Substitutions in an antibody Fv against a glycosyl hydrolase-related protein

The target was a glycosyl hydrolase-related protein from Actinomycetes: MAGGYAMNLPLLTVKGGAAAVPDPLVTTDGDAAVIEAIKLADDRSGDVIVRLYESLGGQAATVVRPAFPIASVVETDLLERPIAEVAHDGGGVPLRLRAFQIRTLRIRPCPGLRR

The starting Fv, numbered sequentially along each chain, was: VH: EVQLVESGGGLVQPGGSLRLSCAASGFTFRHSEMNWVRQAPGKGLEWVGEIESELYNYTTHYAESVKGRFTISRDDSKNSLYLQMNSLKTEDTAVYYCARLLFTVNRDLDGKPLLYPWGQGTTVTVSS VL: DIVMTQTPLSLSVTPGQPASISCKSSQSLRLTEGFTLLNWVLQKPGQSPQRLIYEASNRASGVPDRFSGSGSGTDFTLKISRVEAEDVGVYYCMQLLDDPTFGQGTKLEIK

A model of the two together, with the target as the first chain:
């Protein structure tokens, strides 16, 4: 079962009169890795928790792509306890998932506000 | 220091069984998937299989050449990885390495790169 | 399975001279602009494999800067700018995009 609702967390934003469907906050490459949930971290850090799973019953390599630039990524257990830092290139997080594997990432956005 | 030490190799007849062990130290073993890789005499390296961490319920994955005959297990309380080999064939003759093989380079929580060690290997000879 | 093909399979080099080893994969190992899932390992005589290069071009800790890796997609090269006696051994490329597979190995010897 895919968690399609999790891929569209940002609320629809209306500015200047027209409603637009916002871009997803986080996407994955390909169809095999499905984002199950996106939430903000409870500590009010601005960190984003992403839970994803492999949905097709095979091994998949994917890239998790936040809509924001990445400062750091930590993989956590299912209780959101940190395990290790995960490699990223500033815009994407490469992952390999085994069949039906669930992975949880804590992604810290780069501190940067538009002027 | 990070170490992997294999043991349990030896001479066995075709159709026999053997159990290999790998003692791990110097890293958080329970958080890591672990792999077995083998090398037949005079040949290259061949992946045998892996076992996931407790987070992923210790699930295992095997190369087709060993599926159904080999079983990977682990005991996190002893920092130990095991390979049970049944129905051994002469083609299984090899040096067997335990190894930490990760998709990309990861860092520990202090920001230091994780090490991806290989053990020294243990020799299995399957011969009449 | 992703097939890895190395050339040459054997290489004999005079100390101080450069060496170059090619590795080709049956499919692209490039996952993203920053990640190409190709490693090089060295197995010195009587020793277990040790990592030399990860993600196609990054030297592992403790690897001398005379070793360099390059390439993306399906074509990769390991270069040694000046071969030294301690560089003898068998060099393997290995992909980690799927279940690991290795090239056949390139044996480096000193003339």
């Amino acid at each position: 079962m895919a968690g399609g609702y999790a891929m569209n967390l940002p609320l629809l934003t209306v500015k200047g009169g027209a409603a637009a469907v916002p871009d997803p906050l986080v996407t994955t490459d390909g169809d095999a890795a499905v984002i199950e949930a996106i939430k903000l971290a409870d500590d009010r850090s601005g960190d984003v928790i992403v839970r994803l799973y492999e949905s097709l019953g095979g091994q998949a390599a994917t890239v998790v792509r936040p809509a924001f630039p990445i400062a750091s990524v930590v993989e956590t257990d299912l209780l959101e306890r940190p395990i290790a830092e995960v490699a990223h290139d500033g815009g994407g997080v490469p992952l390999r998932l085994r069949a039906f594997q669930i992975r949880t990432l804590r992604i810290r956005p780069c501190p940067g506000l538009r002027r | 220091e990070v170490q992997l030490v294999e043991s349990g190799g030896g001479l066995v007849q075709p159709g026999g069984s053997l159990r290999l062990s790998c003692a791990a130290s110097g890293f958080t073993f329970r958080h890591s998937e672990m792999n077995w890789v083998r090398q037949a005499p005079g040949k290259g390296l061949e992946w045998v299989g892996e076992i996931e961490s407790e987070l992923y319920n210790y699930t295992t994955h095997y190369a087709e050449s060993v599926k159904g005959r080999f079983t990977i297990s682990r005991d996190d309380s002893k920092n130990s990885l095991y390979l049970q080999m049944n129905s051994l064939k002469t083609e299984d003759t090899a040096v067997y390495y335990c190894a930490r093989l990760l998709f990309t380079v990861n860092r520990d929580l202090d920001g230091k790169p994780l090490l991806y060690p290989w053990g020294q290997g243990t020799t299995v000879t399957v011969s009449s | 399975d992703i097939v890895m093909t190395q050339t040459p399979l054997s290489l004999s080099v005079t100390p101080g001279q450069p060496a170059s080893i090619s590795c080709k994969s049956s499919q692209s190992l490039r996952l993203t602009e920053g990640f190409t899932l190709l490693n090089w390992v060295l197995q010195k005589p009587g020793q277990s494999p040790q990592r030399l290069i990860y993600e196609a071009s990054n030297r592992a800790s403790g690897v001398p800067d005379r070793f360099s890796g390059s390439g993306s997609g399906t074509d990769f090269t390991l270069k040694i700018s000046r071969v030294e006696a301690e560089d003898v051994g068998v060099y393997y490329c290995m992909q980690l995009l799927d279940d690991p597979t290795f090239g056949q190995g390139t044996k480096l010897e000193i003339k």

All structures and binding outcomes here were predictions, with no experimental measurements behind them.

The first substitution, N to D at heavy position 106, was predicted to impair binding severely. In CDR-H3, N106 had only grazed target E85, V86 and A87, and the variant could not be placed reliably on the target. A new negative charge beside E85 may have been repelled.

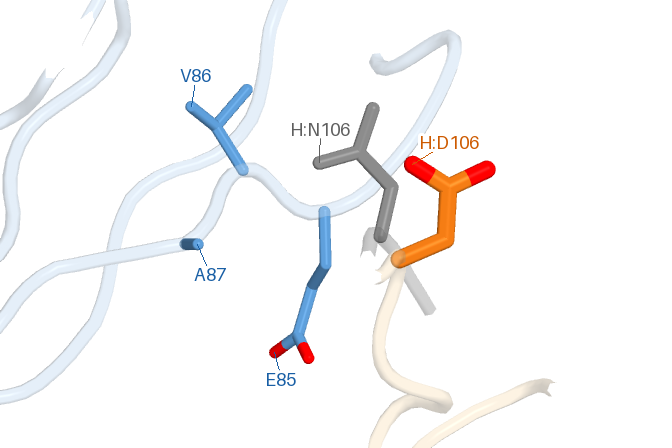
Heavy N106 (gray) and its replacement D106 (orange), with target E85, V86 and A87 (blue). Here and below, any dashes link polar atoms that lie close in one sampled model; some don't hold up in repeat predictions, and the text doesn't count them.

With G to K at light position 34, predicted affinity increased, and this variant became the parent sequence. The CDR-L1 glycine had scarcely reached target D89, whereas lysine packed against it. A long, positive side chain plausibly suited this acidic neighbor.

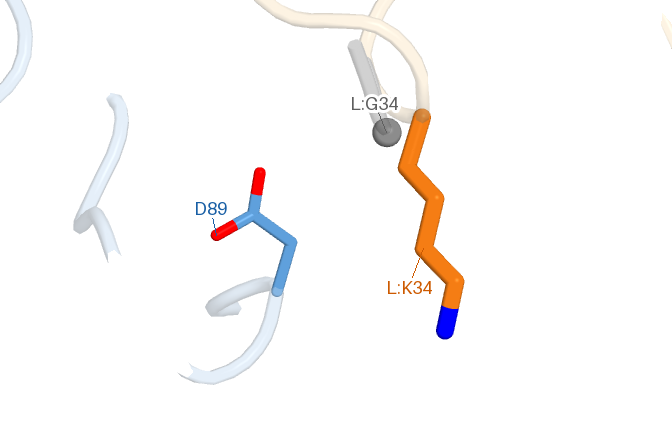
G to K at light position 34, beside target D89.

Given F to Y at light position 35, modelled binding dropped. Both rings lay against target A87, H88, D89 and P94. Tyrosine added a hydrogen bond to the H88 backbone, and light L31 gained contact with target P94. These gains did not explain the decline, although partly burying a hydroxyl can cost more than its hydrogen bond repays.

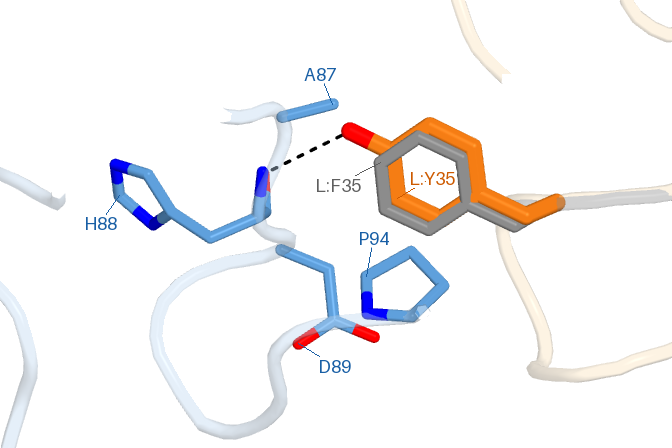
F to Y at light position 35, with target A87, H88, D89 and P94.

L to H at light position 97 left predicted binding about on par with the parent sequence, and leucine stayed. Either side chain in this CDR-L3 position rested on target A61. Nearby, a hydrogen bond from light D98 to target Q59 gave way to one from the backbone of light D99, perhaps an even exchange.

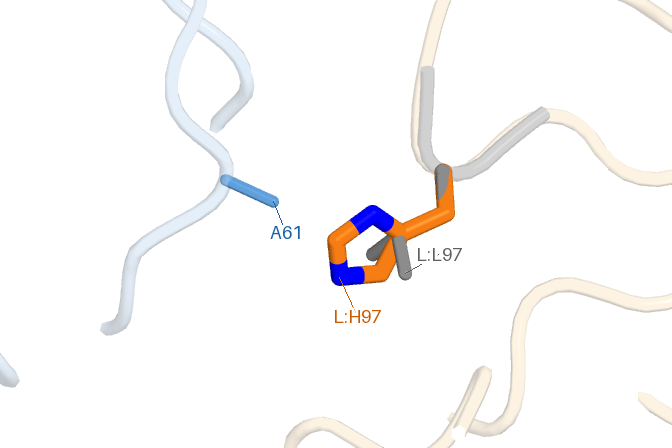
L to H at light position 97, beside target A61.

Set against the parent sequence, the variant with R to Y at heavy position 107 was a weaker predicted binder. Both residues packed against target E85 and made a backbone-to-backbone hydrogen bond with it. The cost may have arisen elsewhere in CDR-H3: heavy N106 lost its contact with target E85 and its hydrogen bond to the A87 backbone, while heavy L109 came away from target I83.

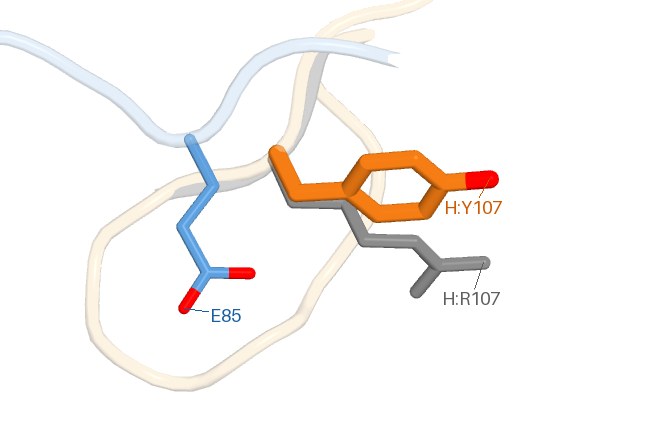
R to Y at heavy position 107, beside target E85.

L to T at heavy position 55 was predicted to improve binding, and it was carried forward. In CDR-H2, leucine had rested against target D77, while threonine touched both D77 and I83. Its small, partly polar side chain may have better suited a spot between an acid and a hydrophobic residue. The gain came although heavy Y56 lost a hydrogen bond to target R103 and heavy F103 lost contact with target A61.

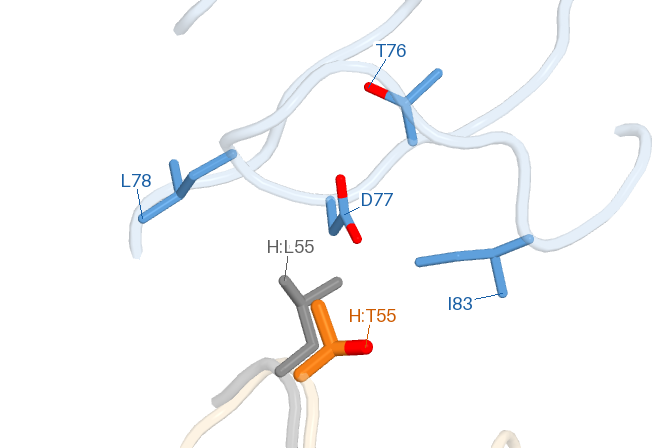
L to T at heavy position 55, with target T76, D77, L78 and I83.

Computed affinity was maintained with N to R at heavy position 106, which was not kept. Asparagine's hydrogen bond to the target A87 backbone was traded for a salt bridge with target E75. Heavy Y56 regained its bond to target R103, and heavy R107 packed against target E85. However, the new arginine lay close to the positive R103, which may have offset those gains.

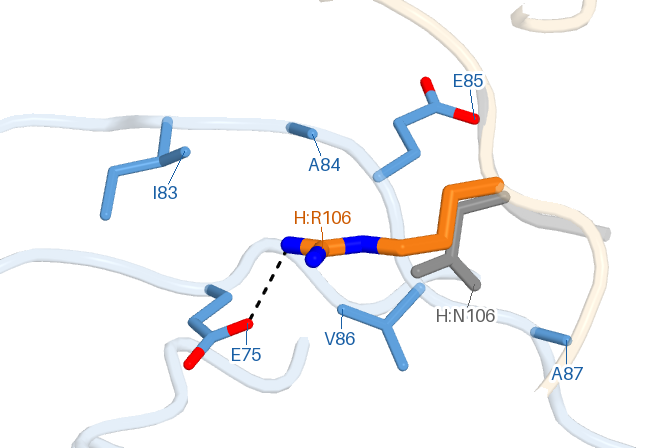
N to R at heavy position 106, with target E75 and I83 through A87.

Given R to G at heavy position 107 together with G to N at heavy position 111, predicted binding fell sharply. R107 had paired its backbone with that of target E85, which G111 only brushed. No dependable bound structure emerged. Adding one glycine and removing another could have reshaped CDR-H3, but neither substitution could be blamed individually.

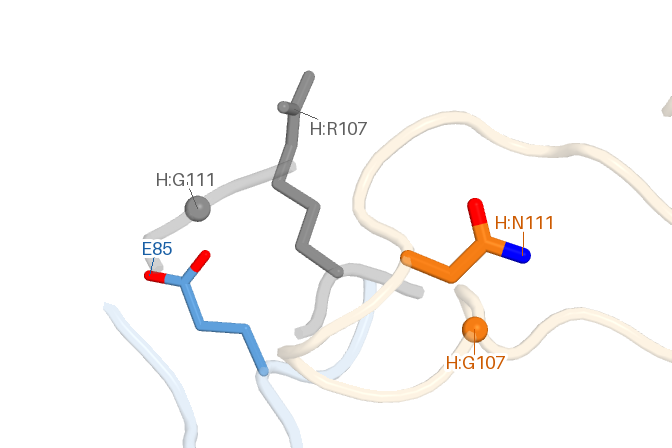
R to G at heavy position 107 and G to N at heavy position 111, overlaid on the parent pose near target E85.

T to W at light position 32 made computed binding far looser than in the parent sequence. Threonine had touched target V63 and hydrogen bonded to D89, whereas tryptophan kept only the V63 contact. The Fv shifted, and light F35 lost contact with target A87, suggesting that the indole was too bulky for this site.

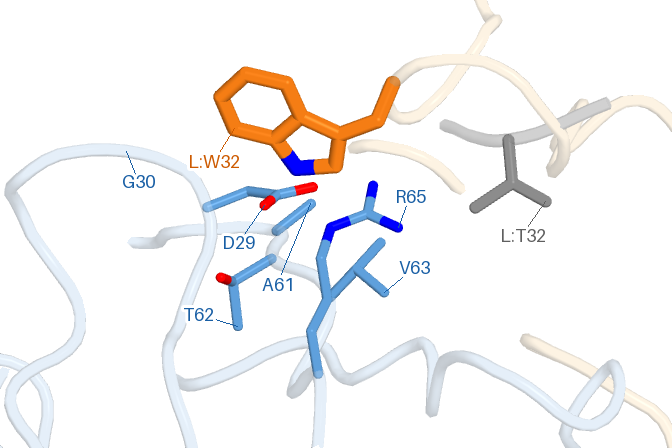
T to W at light position 32, with the parent overlaid on the variant's pose, near target D29, A61, V63 and R65.

The variant combining L to H at light position 96 with D to E at light position 98 was a stronger predicted binder and became the parent sequence. Histidine retained leucine's backbone hydrogen bond to target R96, adding packing and a side-chain hydrogen bond there. Light D98 had hydrogen bonded to target Q59 and, through its backbone, to target R96, while glutamate simply lay against Q59. Elsewhere, heavy Y56 bonded to target R103, light T32 packed against target D89, and the light D99 backbone bonded to target Q59. Credit could go only to the pair.

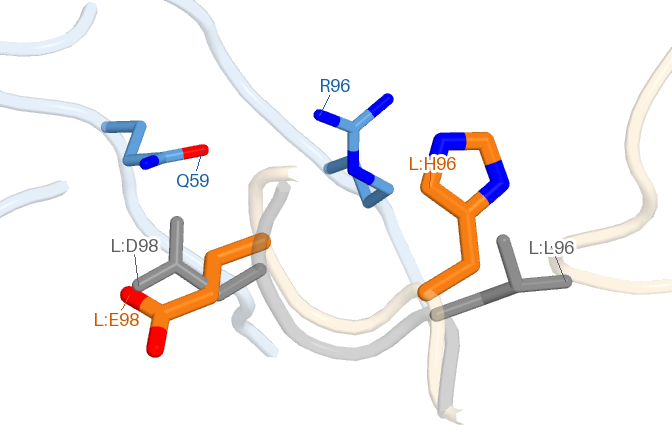
L to H at light position 96 and D to E at light position 98, with target Q59 and R96.

R to Y at heavy position 107, combined with E to D at light position 98, made little difference to predicted binding, and neither was kept. The backbone bond to target E85 and the packing against target Q59 both persisted, although contacts elsewhere with target D89, R98 and R103 were lost. The contacts did not explain why tyrosine, unfavorable alone earlier, was tolerated here.

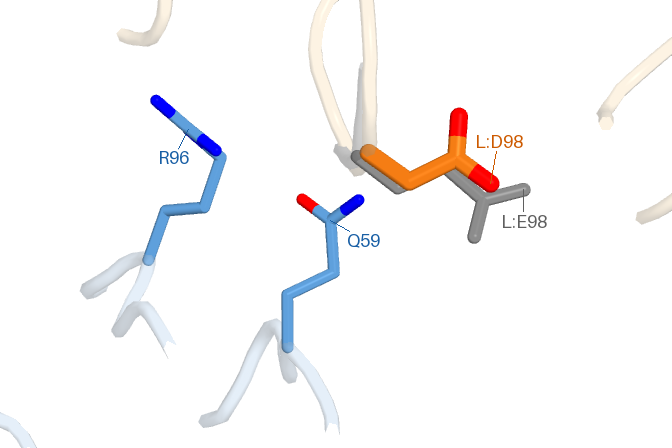
E to D at light position 98, with target Q59 and R96.

With H to V at light position 96 and E to T at light position 98, expected affinity held steady, and the parent sequence stood. Valine hardly reached target R96, while threonine exchanged the contact with target Q59 for a backbone hydrogen bond to R96. Heavy E33 lost its salt bridge to target R96, but heavy F103 regained target A61, so gains and losses may have balanced.

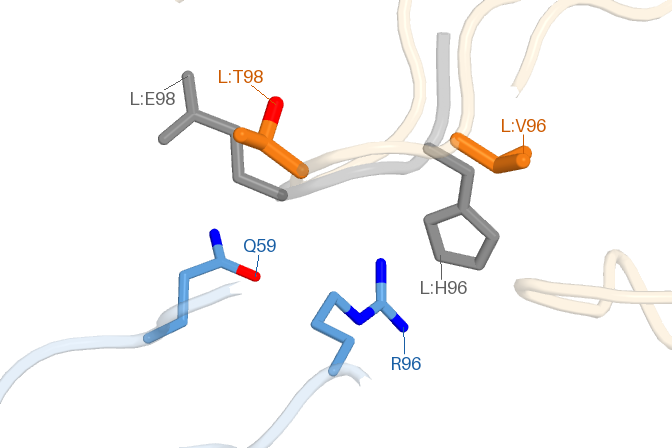
H to V at light position 96 and E to T at light position 98, with target Q59 and R96.

Given H to V at light position 96 alone, modelled binding stayed level, and histidine was retained. Valine preserved only the backbone hydrogen bond to target R96, and the backbone of light E98 added another, while the heavy E33 salt bridge again disappeared. Histidine's side-chain contacts therefore seemed dispensable in this background.

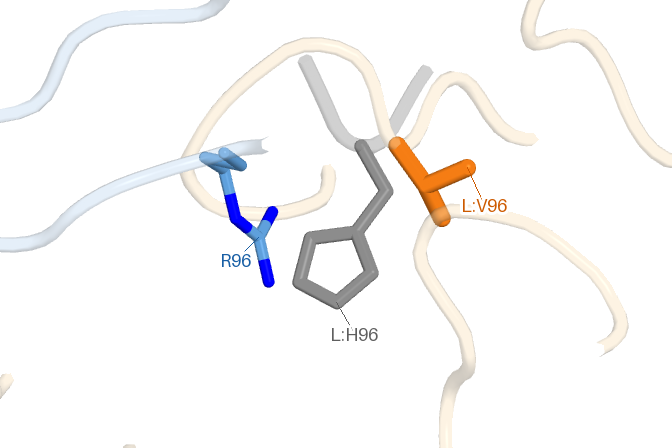
H to V at light position 96, beside target R96.

The variant with D to N at light position 99 was expected to bind about as well as the parent sequence and was not adopted. Asparagine kept the backbone hydrogen bond to target Q59, lost the side-chain one, and replaced the salt bridge to target R98 with a hydrogen bond. A neutral partner may have sufficed because heavy E50 still supplied R98 with an opposite charge.

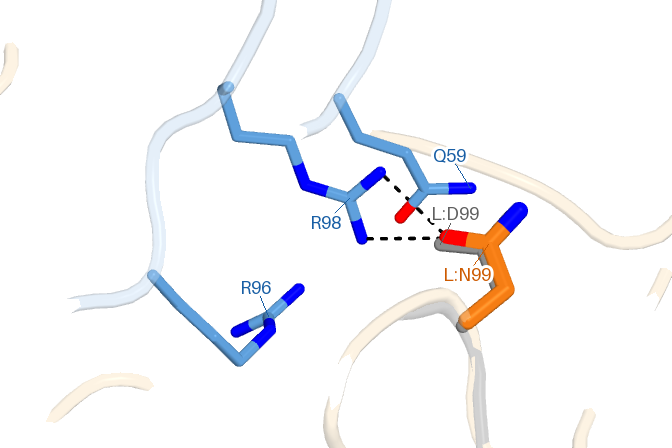
D to N at light position 99, with target Q59, R96 and R98.

The best design carried heavy T55 and light K34, H96 and E98, and it was predicted to bind far better than the start. Its sequence was: VH: EVQLVESGGGLVQPGGSLRLSCAASGFTFRHSEMNWVRQAPGKGLEWVGEIESETYNYTTHYAESVKGRFTISRDDSKNSLYLQMNSLKTEDTAVYYCARLLFTVNRDLDGKPLLYPWGQGTTVTVSS VL: DIVMTQTPLSLSVTPGQPASISCKSSQSLRLTEKFTLLNWVLQKPGQSPQRLIYEASNRASGVPDRFSGSGSGTDFTLKISRVEAEDVGVYYCMQHLEDPTFGQGTKLEIK

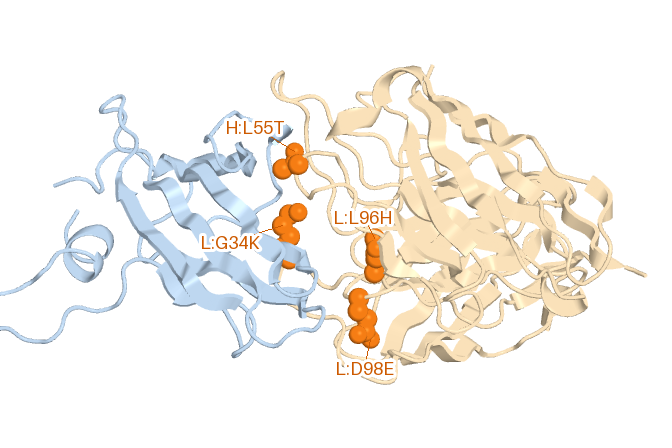
The final complex, with the target in pale blue, the Fv in pale orange and side chains differing from the start as orange spheres.

Overall, the predictions favored an interface with complementary charges: heavy E33 against target R96, heavy E50 and light D99 against target R98, and light K34 beside target D89. Hydrophobic packing came from heavy F103 on target P94 through R96, heavy L109 on target P82 through A84, and light F35 on target A87 through D89 and P94. Heavy Y56 added hydrogen bonds to target E75 and R103. The roles of these heavy residues rested on modelled contacts alone.

Among the positions varied, the predictions preferred lysine at light 34, phenylalanine at light 35, and small, polar threonine at heavy 55 and light 32. Histidine and glutamate at light 96 and 98 helped as a pair, although light 96 through 99 tolerated alternatives. The changes to avoid were an acid at heavy 106, a bulky ring at light 32, an added hydroxyl at light 35, and substitutions likely to unsettle CDR-H3 where it met the backbone of target E85 and A87.